# Side-chain substitutions in an antibody Fv against a Shewanella metal-binding protein

The starting design was an antibody Fv of 226 residues, modelled against a helix and a neighboring loop of its target, a metal-binding protein from Shewanella. All structures and binding effects described here came from computation, not measurement.

Target sequence: MSDSIHGRNVIKLMKAQNTPQPHQQWLALMAQEFGENAEFHTCRASDMNAAQLVDLFISNGRLTETDAGFEINQCGHCAGKEHAEEGHSHD

Starting design: VH: QVQLVQSGAEVKKPGASVKVSCKAFGYTFTKSLIHWVRQAPGQGLEWVGWILPKFALTNYAQKFQGRVTMTRDTSISTAYMELSRLRSDDTAVYYCAREATGSLALDIWGQGTMVTVSS VL: DIQMTQSPSSVSASVGDRVTIACRASEMIGSELNWYQQRPGKAPQLLIYAASSLQSGVPSRFSGSGSGTDFTLTINSLQPEDFATYYCQQNLSDPMTFGGGTKLEIK

Modelled complex:
Amino acid sequence: MSDSIHGRNVIKLMKAQNTPQPHQQWLALMAQEFGENAEFHTCRASDMNAAQLVDLFISNGRLTETDAGFEINQCGHCAGKEHAEEGHSHD
Amino acid sequence: QVQLVQSGAEVKKPGASVKVSCKAFGYTFTKSLIHWVRQAPGQGLEWVGWILPKFALTNYAQKFQGRVTMTRDTSISTAYMELSRLRSDDTAVYYCAREATGSLALDIWGQGTMVTVSS
Amino acid sequence: DIQMTQSPSSVSASVGDRVTIACRASEMIGSELNWYQQRPGKAPQLLIYAASSLQSGVPSRFSGSGSGTDFTLTINSLQPEDFATYYCQQNLSDPMTFGGGTKLEIK
């Protein structure tokens, strides 16, 4: 059983790209960085593949749709939450 | 208008299964979590789990693991919750509710489905 | 799991009164706290999210406060339609959990 990758690592990847990407391109970048068979987790769900994690990020507003693709919300949850962007309990 | 419309009341015997439907109107069904929350008569609210419809990602409360299955049919914007091996303490109103993207709160609720389990 | 404790379990009040309802989390949840109103025989409705933000369409006589572990719902100048059961709920982490409810009854 391989180690599950915390979604915060995907957030770091997405912020580093600093450009909107089509949904399929985010999946390709994640496969390149973490492996095609990588599994992911957050405080909300575990045992996710890349497509499921991206879908969760869209549902919770961490990824937003633009004309040029999906971009990571640079602010995240802009509130100064103790468990926010760097914590383990954000989505 | 945004709304969730649930299937009608069910009466079941212990050991049976029930499947409740929740049809979404007025928003993009695949982009929001649908939660299931139940309420036994005279009691509070109890979280059962959620589904994210696009790829059927789910998360269930531990007490329901192995007995609950959440599915959907995206062609008709409908979520389903199936609960098996029913027992009398499963008698409750079962609600579906949408999680709002911004607030992450349950901003739209279905009308509820009464499931009665009696011998 | 994060346990939510509400008090009181019931309260009697008159139209025009001010009522406060308390909710305590078993661990720090920041501001990830929502309040719902449930009228008899009806589904819950969202009142307040993020501890203090008023949901669209909710009257301004409702307000929420608190952060961390201790939260309060305040209803100023009660109206007849406010007699209902109120639930707090944390949405920091799954399993999502609700308080036991506070039933607000007419005196």

Residues are numbered sequentially along each chain, not by an antibody scheme.

CDR-H2 lay along the helix, where heavy-chain L52, K54 and F55 gathered around target D55 and heavy-chain L57 rested on target M48 and Q52. From CDR-H3, heavy-chain T101 and L104 met the end of the helix at target S59 and N60. In the loop, target R44 formed salt bridges with heavy-chain E99 and light-chain D94, lay against heavy-chain W50, and hydrogen-bonded through its backbone to heavy-chain N59. Each step was made from the running best and compared with it.

## Step 1. Heavy-chain T101H

The predicted effect of heavy-chain T101H on binding was unfavorable. Threonine had hydrogen-bonded to the backbone of target S59 and rested against S59 and N60, whereas the histidine variant could not be placed reliably. An imidazole can also form hydrogen bonds, but it probably reached too far to replace the short hydroxyl side chain. The starting design remained the running best.

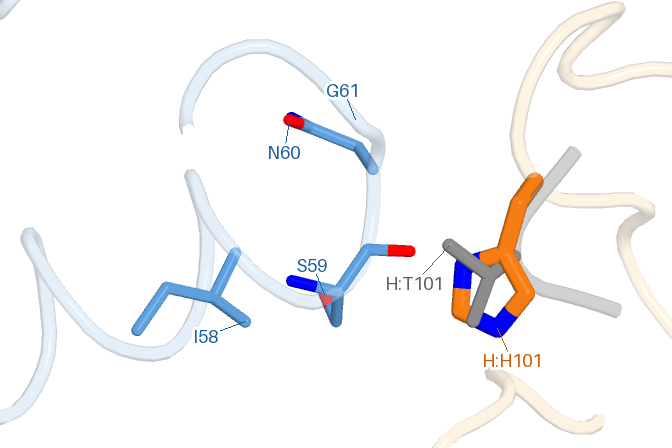
Heavy-chain T101H near target S59 and N60, with the old side chain in gray, the new one in orange and target residues in blue. Dashes in these pictures mark polar contacts in a single prediction; the description keeps to bonds found in a majority of the models.

## Step 2. Heavy-chain F55I

With heavy-chain F55I, the complex was predicted to form far more readily, and this variant became the running best. Phenylalanine had contacted target A51 and D55; isoleucine contacted Q52 and D55. The pose shifted, and heavy-chain K54 gained a salt bridge with target D55, while heavy-chain W50 and L52 lost their packing against target R44 and L56, respectively. The smaller, branched side chain may have let CDR-H2 settle where the two charges could pair.

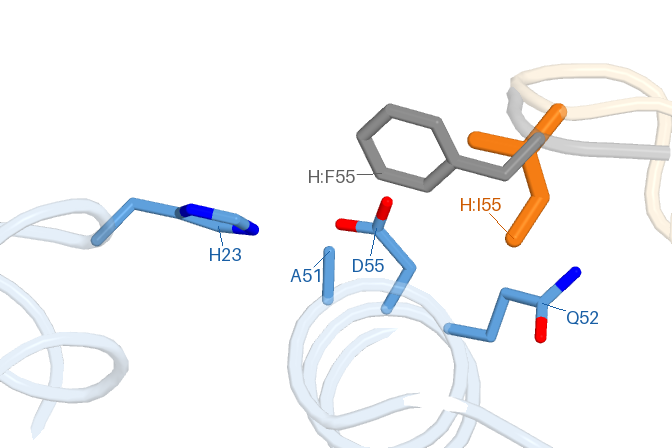
Heavy-chain F55I with target H23, A51, Q52 and D55.

## Step 3. Heavy-chain L52W and I55N

The binder bearing heavy-chain L52W and I55N fell far below the running best in predicted binding and was set aside. Leucine had covered target D55 and S59, and isoleucine Q52 and D55. No dependable pose emerged for the variant. Tryptophan may have crowded the helix, or polar asparagine may have weakened the packing, but the two effects could not be separated.

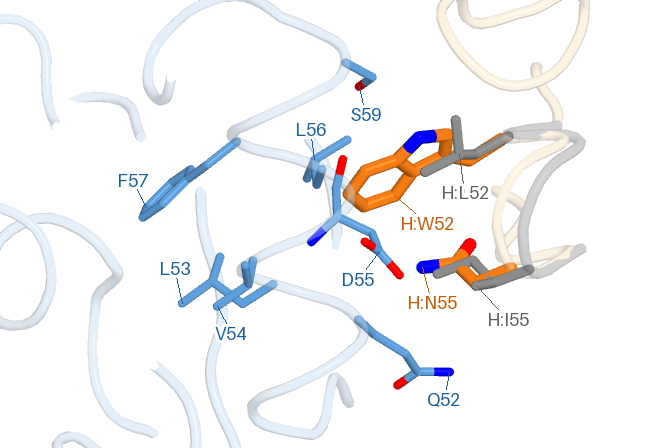
Heavy-chain L52W and I55N, laid onto the earlier pose beside target Q52, D55, L56 and S59.

## Step 4. Heavy-chain N59E and E99D

The variant with heavy-chain N59E and E99D was judged strongly detrimental to modelled binding and was dropped. Both original residues had held target R44, asparagine by its backbone and glutamate by its charge. The new arrangement was uncertain. Aspartate keeps the charge but is one methylene shorter, so it may have fallen short of the arginine. Glutamate, unlike asparagine, cannot donate a side-chain hydrogen bond, which offered another possible cause.

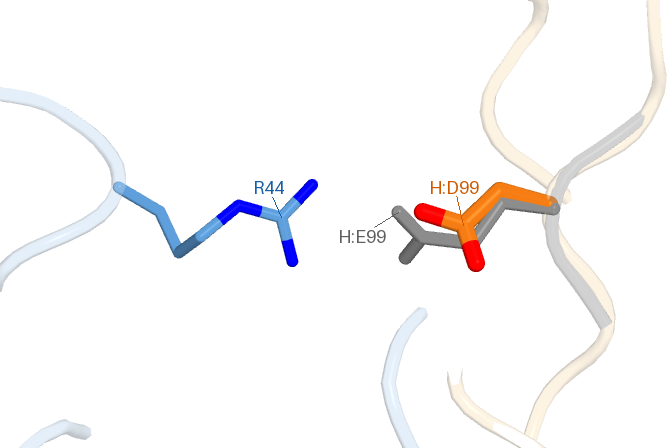
Heavy-chain E99D, laid onto the earlier pose beside target R44.

## Step 5. Light-chain L92N and S93P

Together, light-chain L92N and S93P had a very unfavorable computed effect on binding, and neither was kept. The original residues had only grazed target C43 and H90, with leucine also brushing R44, and the variant had no trustworthy placement. Such light contacts hardly explained so large a loss. Proline restricts the backbone and might have distorted CDR-L3, although its effect was not isolated.

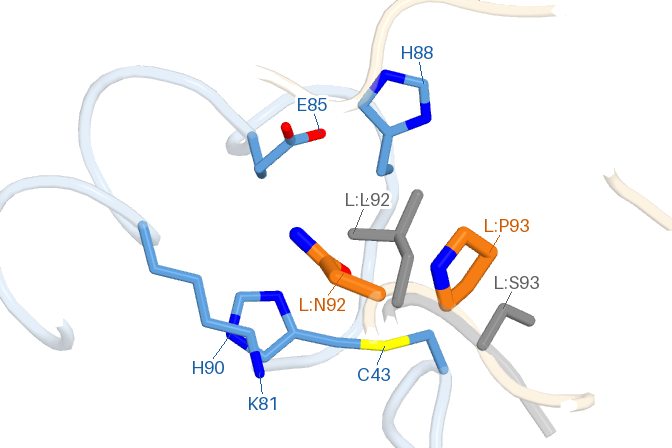
Light-chain L92N and S93P with target C43, K81, H88 and H90.

## Step 6. Heavy-chain K54T and N59Y

After heavy-chain K54T and N59Y, the complex was expected to form far less readily, so the running best stood. Lysine had made a salt bridge with target D55, and asparagine a hydrogen bond to the backbone of target R44. The variant's contacts could not be assigned. Threonine lacks lysine's reach and charge, and tyrosine needs much more room than asparagine; either could have contributed.

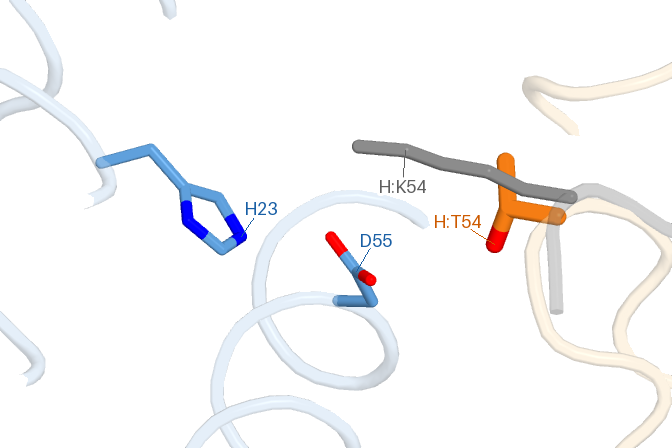
Heavy-chain K54T, laid onto the earlier pose beside target H23 and D55.

## Step 7. Heavy-chain T101W

The binder bearing heavy-chain T101W greatly underperformed the running best in the predictions and was not retained. Threonine had still been bonded to the backbone of target S59, but with tryptophan the binding geometry was unresolved. As with histidine, a ring seemed a poor replacement for a small polar group close to the target's main chain.

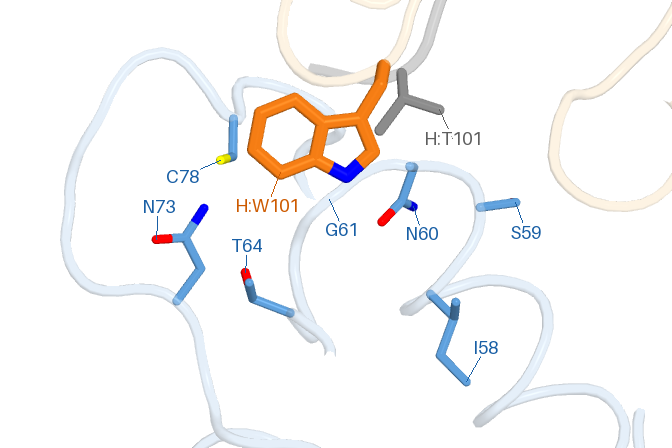
Heavy-chain T101W with target I58, S59, N60 and G61.

## Step 8. Heavy-chain T101Y and light-chain I29V

For heavy-chain T101Y with light-chain I29V, the computed verdict was strongly detrimental, and both were discarded. Threonine had supplied its bond to target S59, while isoleucine had made no lasting target contact. The variant yielded no convincing pose. The earlier ring substitutions made tyrosine the likelier cause, although valine could have altered the light chain's internal packing.

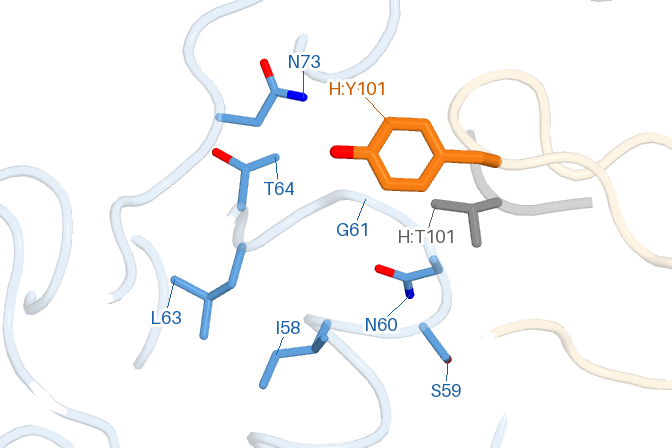
Heavy-chain T101Y with target I58, S59, N60 and G61.

## Step 9. Heavy-chain L104Y

The modelled effect of heavy-chain L104Y on binding was very unfavorable, so leucine stayed. It had nestled against target N60, whereas the tyrosine variant could not be positioned with confidence. Either the rigid ring or its hydroxyl may have been hard to accommodate where an aliphatic side chain had fitted.

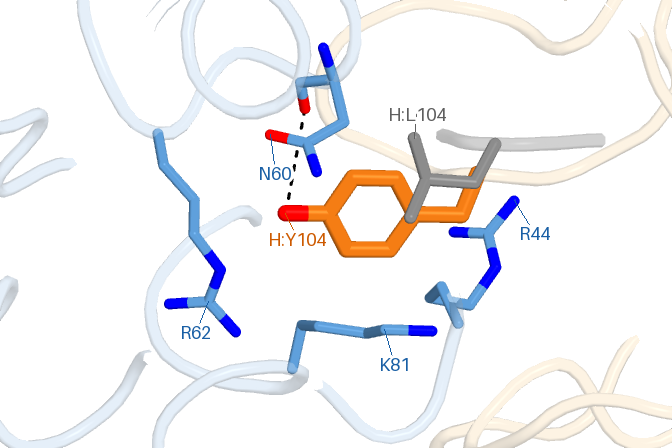
Heavy-chain L104Y with target R44, N60, R62 and K81.

## Step 10. Light-chain M28R

With light-chain M28R, the complex was predicted to form about as readily as before, and the running best was unchanged. Neither methionine nor arginine made a persistent target contact from this CDR-L1 position. The added charge presumably mattered little because it had no steady partner.

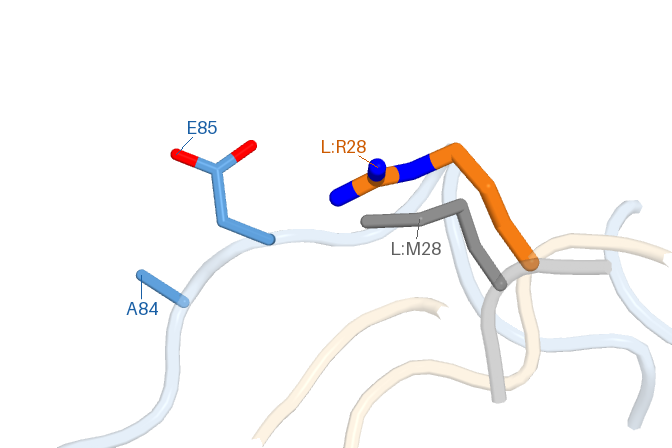
Light-chain M28R with target A84 and E85.

## Step 11. Heavy-chain L104F

The binder bearing heavy-chain L104F trailed the running best by a wide margin in predicted binding and was set aside. Leucine's contact with target N60 again gave way to an uncertain pose. Phenylalanine is tyrosine without the hydroxyl, so the two results together pointed to the size or flat shape of the ring as the likely difficulty.

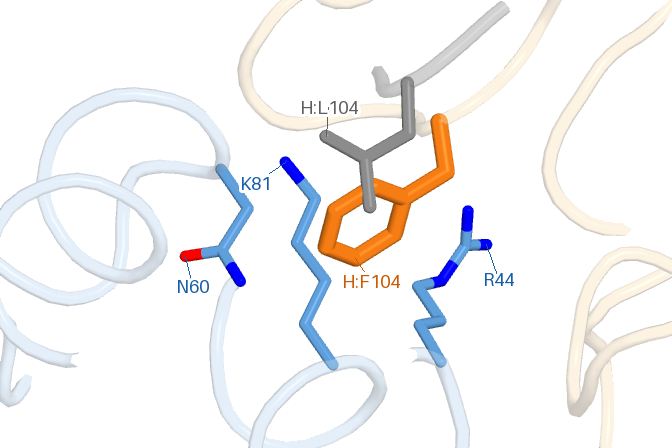
Heavy-chain L104F with target R44, N60 and K81.

## Step 12. Light-chain L92P

Light-chain L92P was judged detrimental to computed binding and was not carried forward. Leucine had skimmed target C43, R44 and H90. Proline sat more closely against H90, but the pose shifted and light-chain M96 lost its packing against target R44. Closer contact with the histidine apparently did not compensate for disturbing the arginine's surroundings.

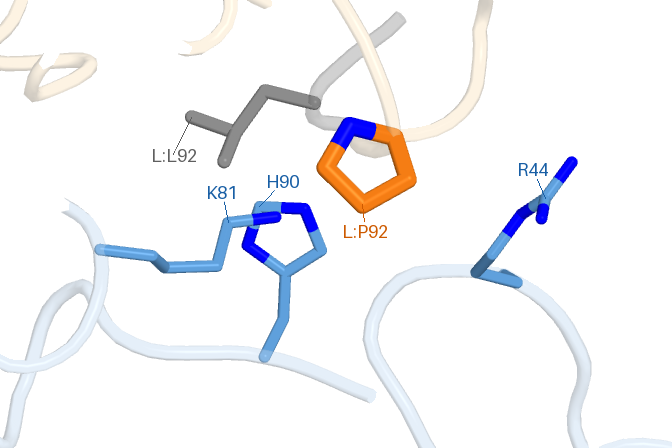
Light-chain L92P with target R44, K81 and H90.

## Step 13. Light-chain G30E

Light-chain G30E had a favorable predicted effect on binding and joined heavy-chain F55I in the running best. Glycine had made no stable contact with the target. Glutamate reached target H88, lying against it and forming a hydrogen bond. A carboxylate readily accepts such a bond from histidine, and this added contact plausibly explained the gain.

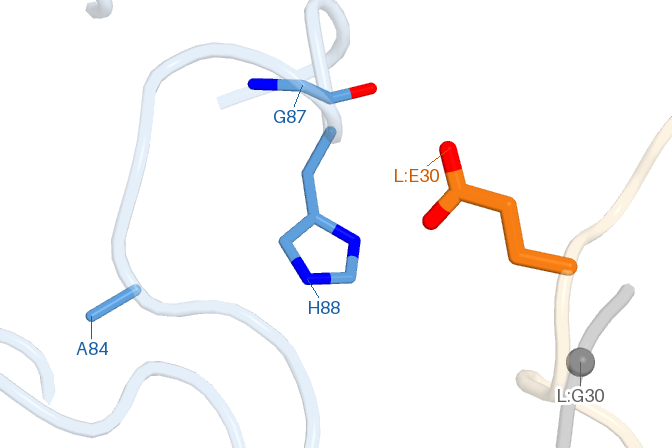
Light-chain G30E with target A84, G87 and H88.

## Step 14. Light-chain D94F

After light-chain D94F, the complex was expected to form far less readily, and the substitution was dropped. Aspartate had lain against target R44, formed a salt bridge with it, and shared a main-chain hydrogen bond with target C43. The phenylalanine variant gave no reliable pose. Lost charge and added bulk were both possible causes, which this step alone could not distinguish.

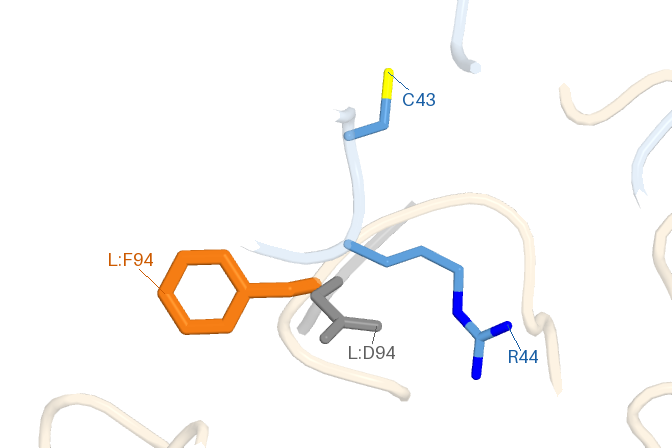
Light-chain D94F with target C43 and R44.

## Step 15. Heavy-chain S32N and light-chain D94S

The binder bearing heavy-chain S32N and light-chain D94S outperformed the running best in predicted binding and replaced it. Light-chain S94 gave up the salt bridge but kept the packing against target R44 and the main-chain bond to target C43. Heavy-chain N32 lightly touched target S59, where serine had made no consistent contact.

The pose also shifted. Heavy-chain K31 gained a backbone hydrogen bond to target S59, and light-chain S93 settled against target C43. In exchange, heavy-chain L52 left target S59, heavy-chain N59 lost its bond to target R44, and light-chain E30 no longer packed against target H88. Neither substitution could be credited alone. The charge at light-chain position 94 was dispensable in this combination, however, suggesting that bulk had been phenylalanine's greater problem.

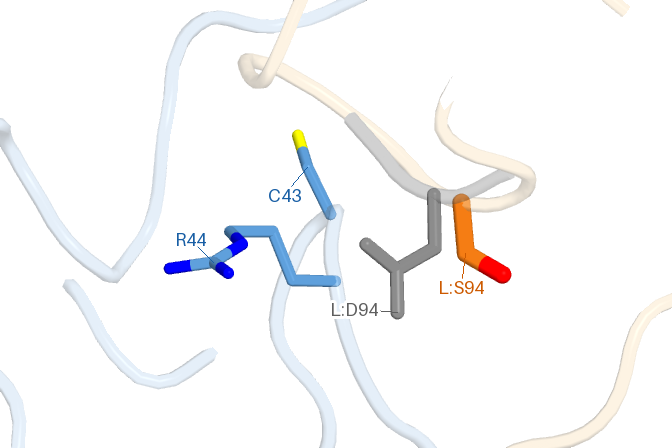
Light-chain D94S with target C43 and R44.

## The final design

The best design of the series carried heavy-chain S32N and F55I with light-chain G30E and D94S. Its predicted binding was far better than that of the start, and its interface was modelled with moderate confidence.

Final sequence: VH: QVQLVQSGAEVKKPGASVKVSCKAFGYTFTKNLIHWVRQAPGQGLEWVGWILPKIALTNYAQKFQGRVTMTRDTSISTAYMELSRLRSDDTAVYYCAREATGSLALDIWGQGTMVTVSS VL: DIQMTQSPSSVSASVGDRVTIACRASEMIESELNWYQQRPGKAPQLLIYAASSLQSGVPSRFSGSGSGTDFTLTINSLQPEDFATYYCQQNLSSPMTFGGGTKLEIK

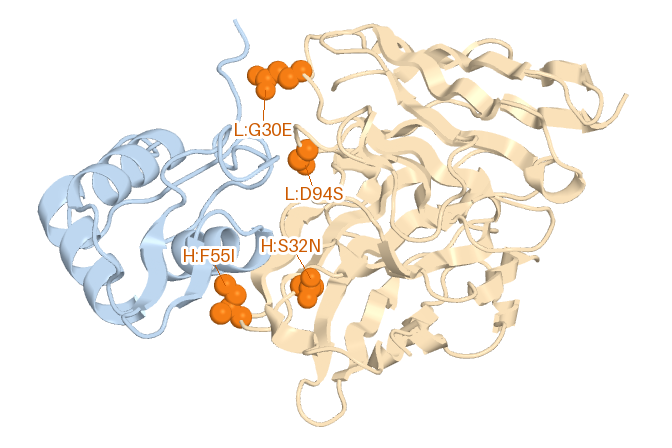
The whole final complex, with the target in pale blue, the binder in pale orange and the side chains that differ from the start as orange spheres.

## What this target wants from a binder

Along the target helix, the predictions favored aliphatic side chains at heavy-chain positions 52, 55 and 57, covering target M48, Q52 and D55, with heavy-chain K54 supplying a positive partner for D55. Of these preferences, only isoleucine over phenylalanine at position 55 was tested alone. At the helix end, they favored a small hydrogen-bonding residue, heavy-chain T101, against target S59, and an aliphatic one, heavy-chain L104, against target N60, which also bonded to the backbone of heavy-chain G102.

Around target R44, the favored arrangement was a long acidic side chain, heavy-chain E99, with packing from light-chain M96 and a small residue at light-chain position 94 whose backbone bonded to target C43. Glutamate was preferred to glycine at light-chain position 30, near target H88, and light-chain E32 hydrogen-bonded to target H83.

The predictions argued against aromatic rings at heavy-chain positions 101 and 104, phenylalanine at light-chain position 94, and proline at light-chain position 92. The substitutions tried at heavy-chain positions 52, 54, 59 and 99 and light-chain position 93 were also disfavored, but were seen only in pairs, so their individual costs remained unknown.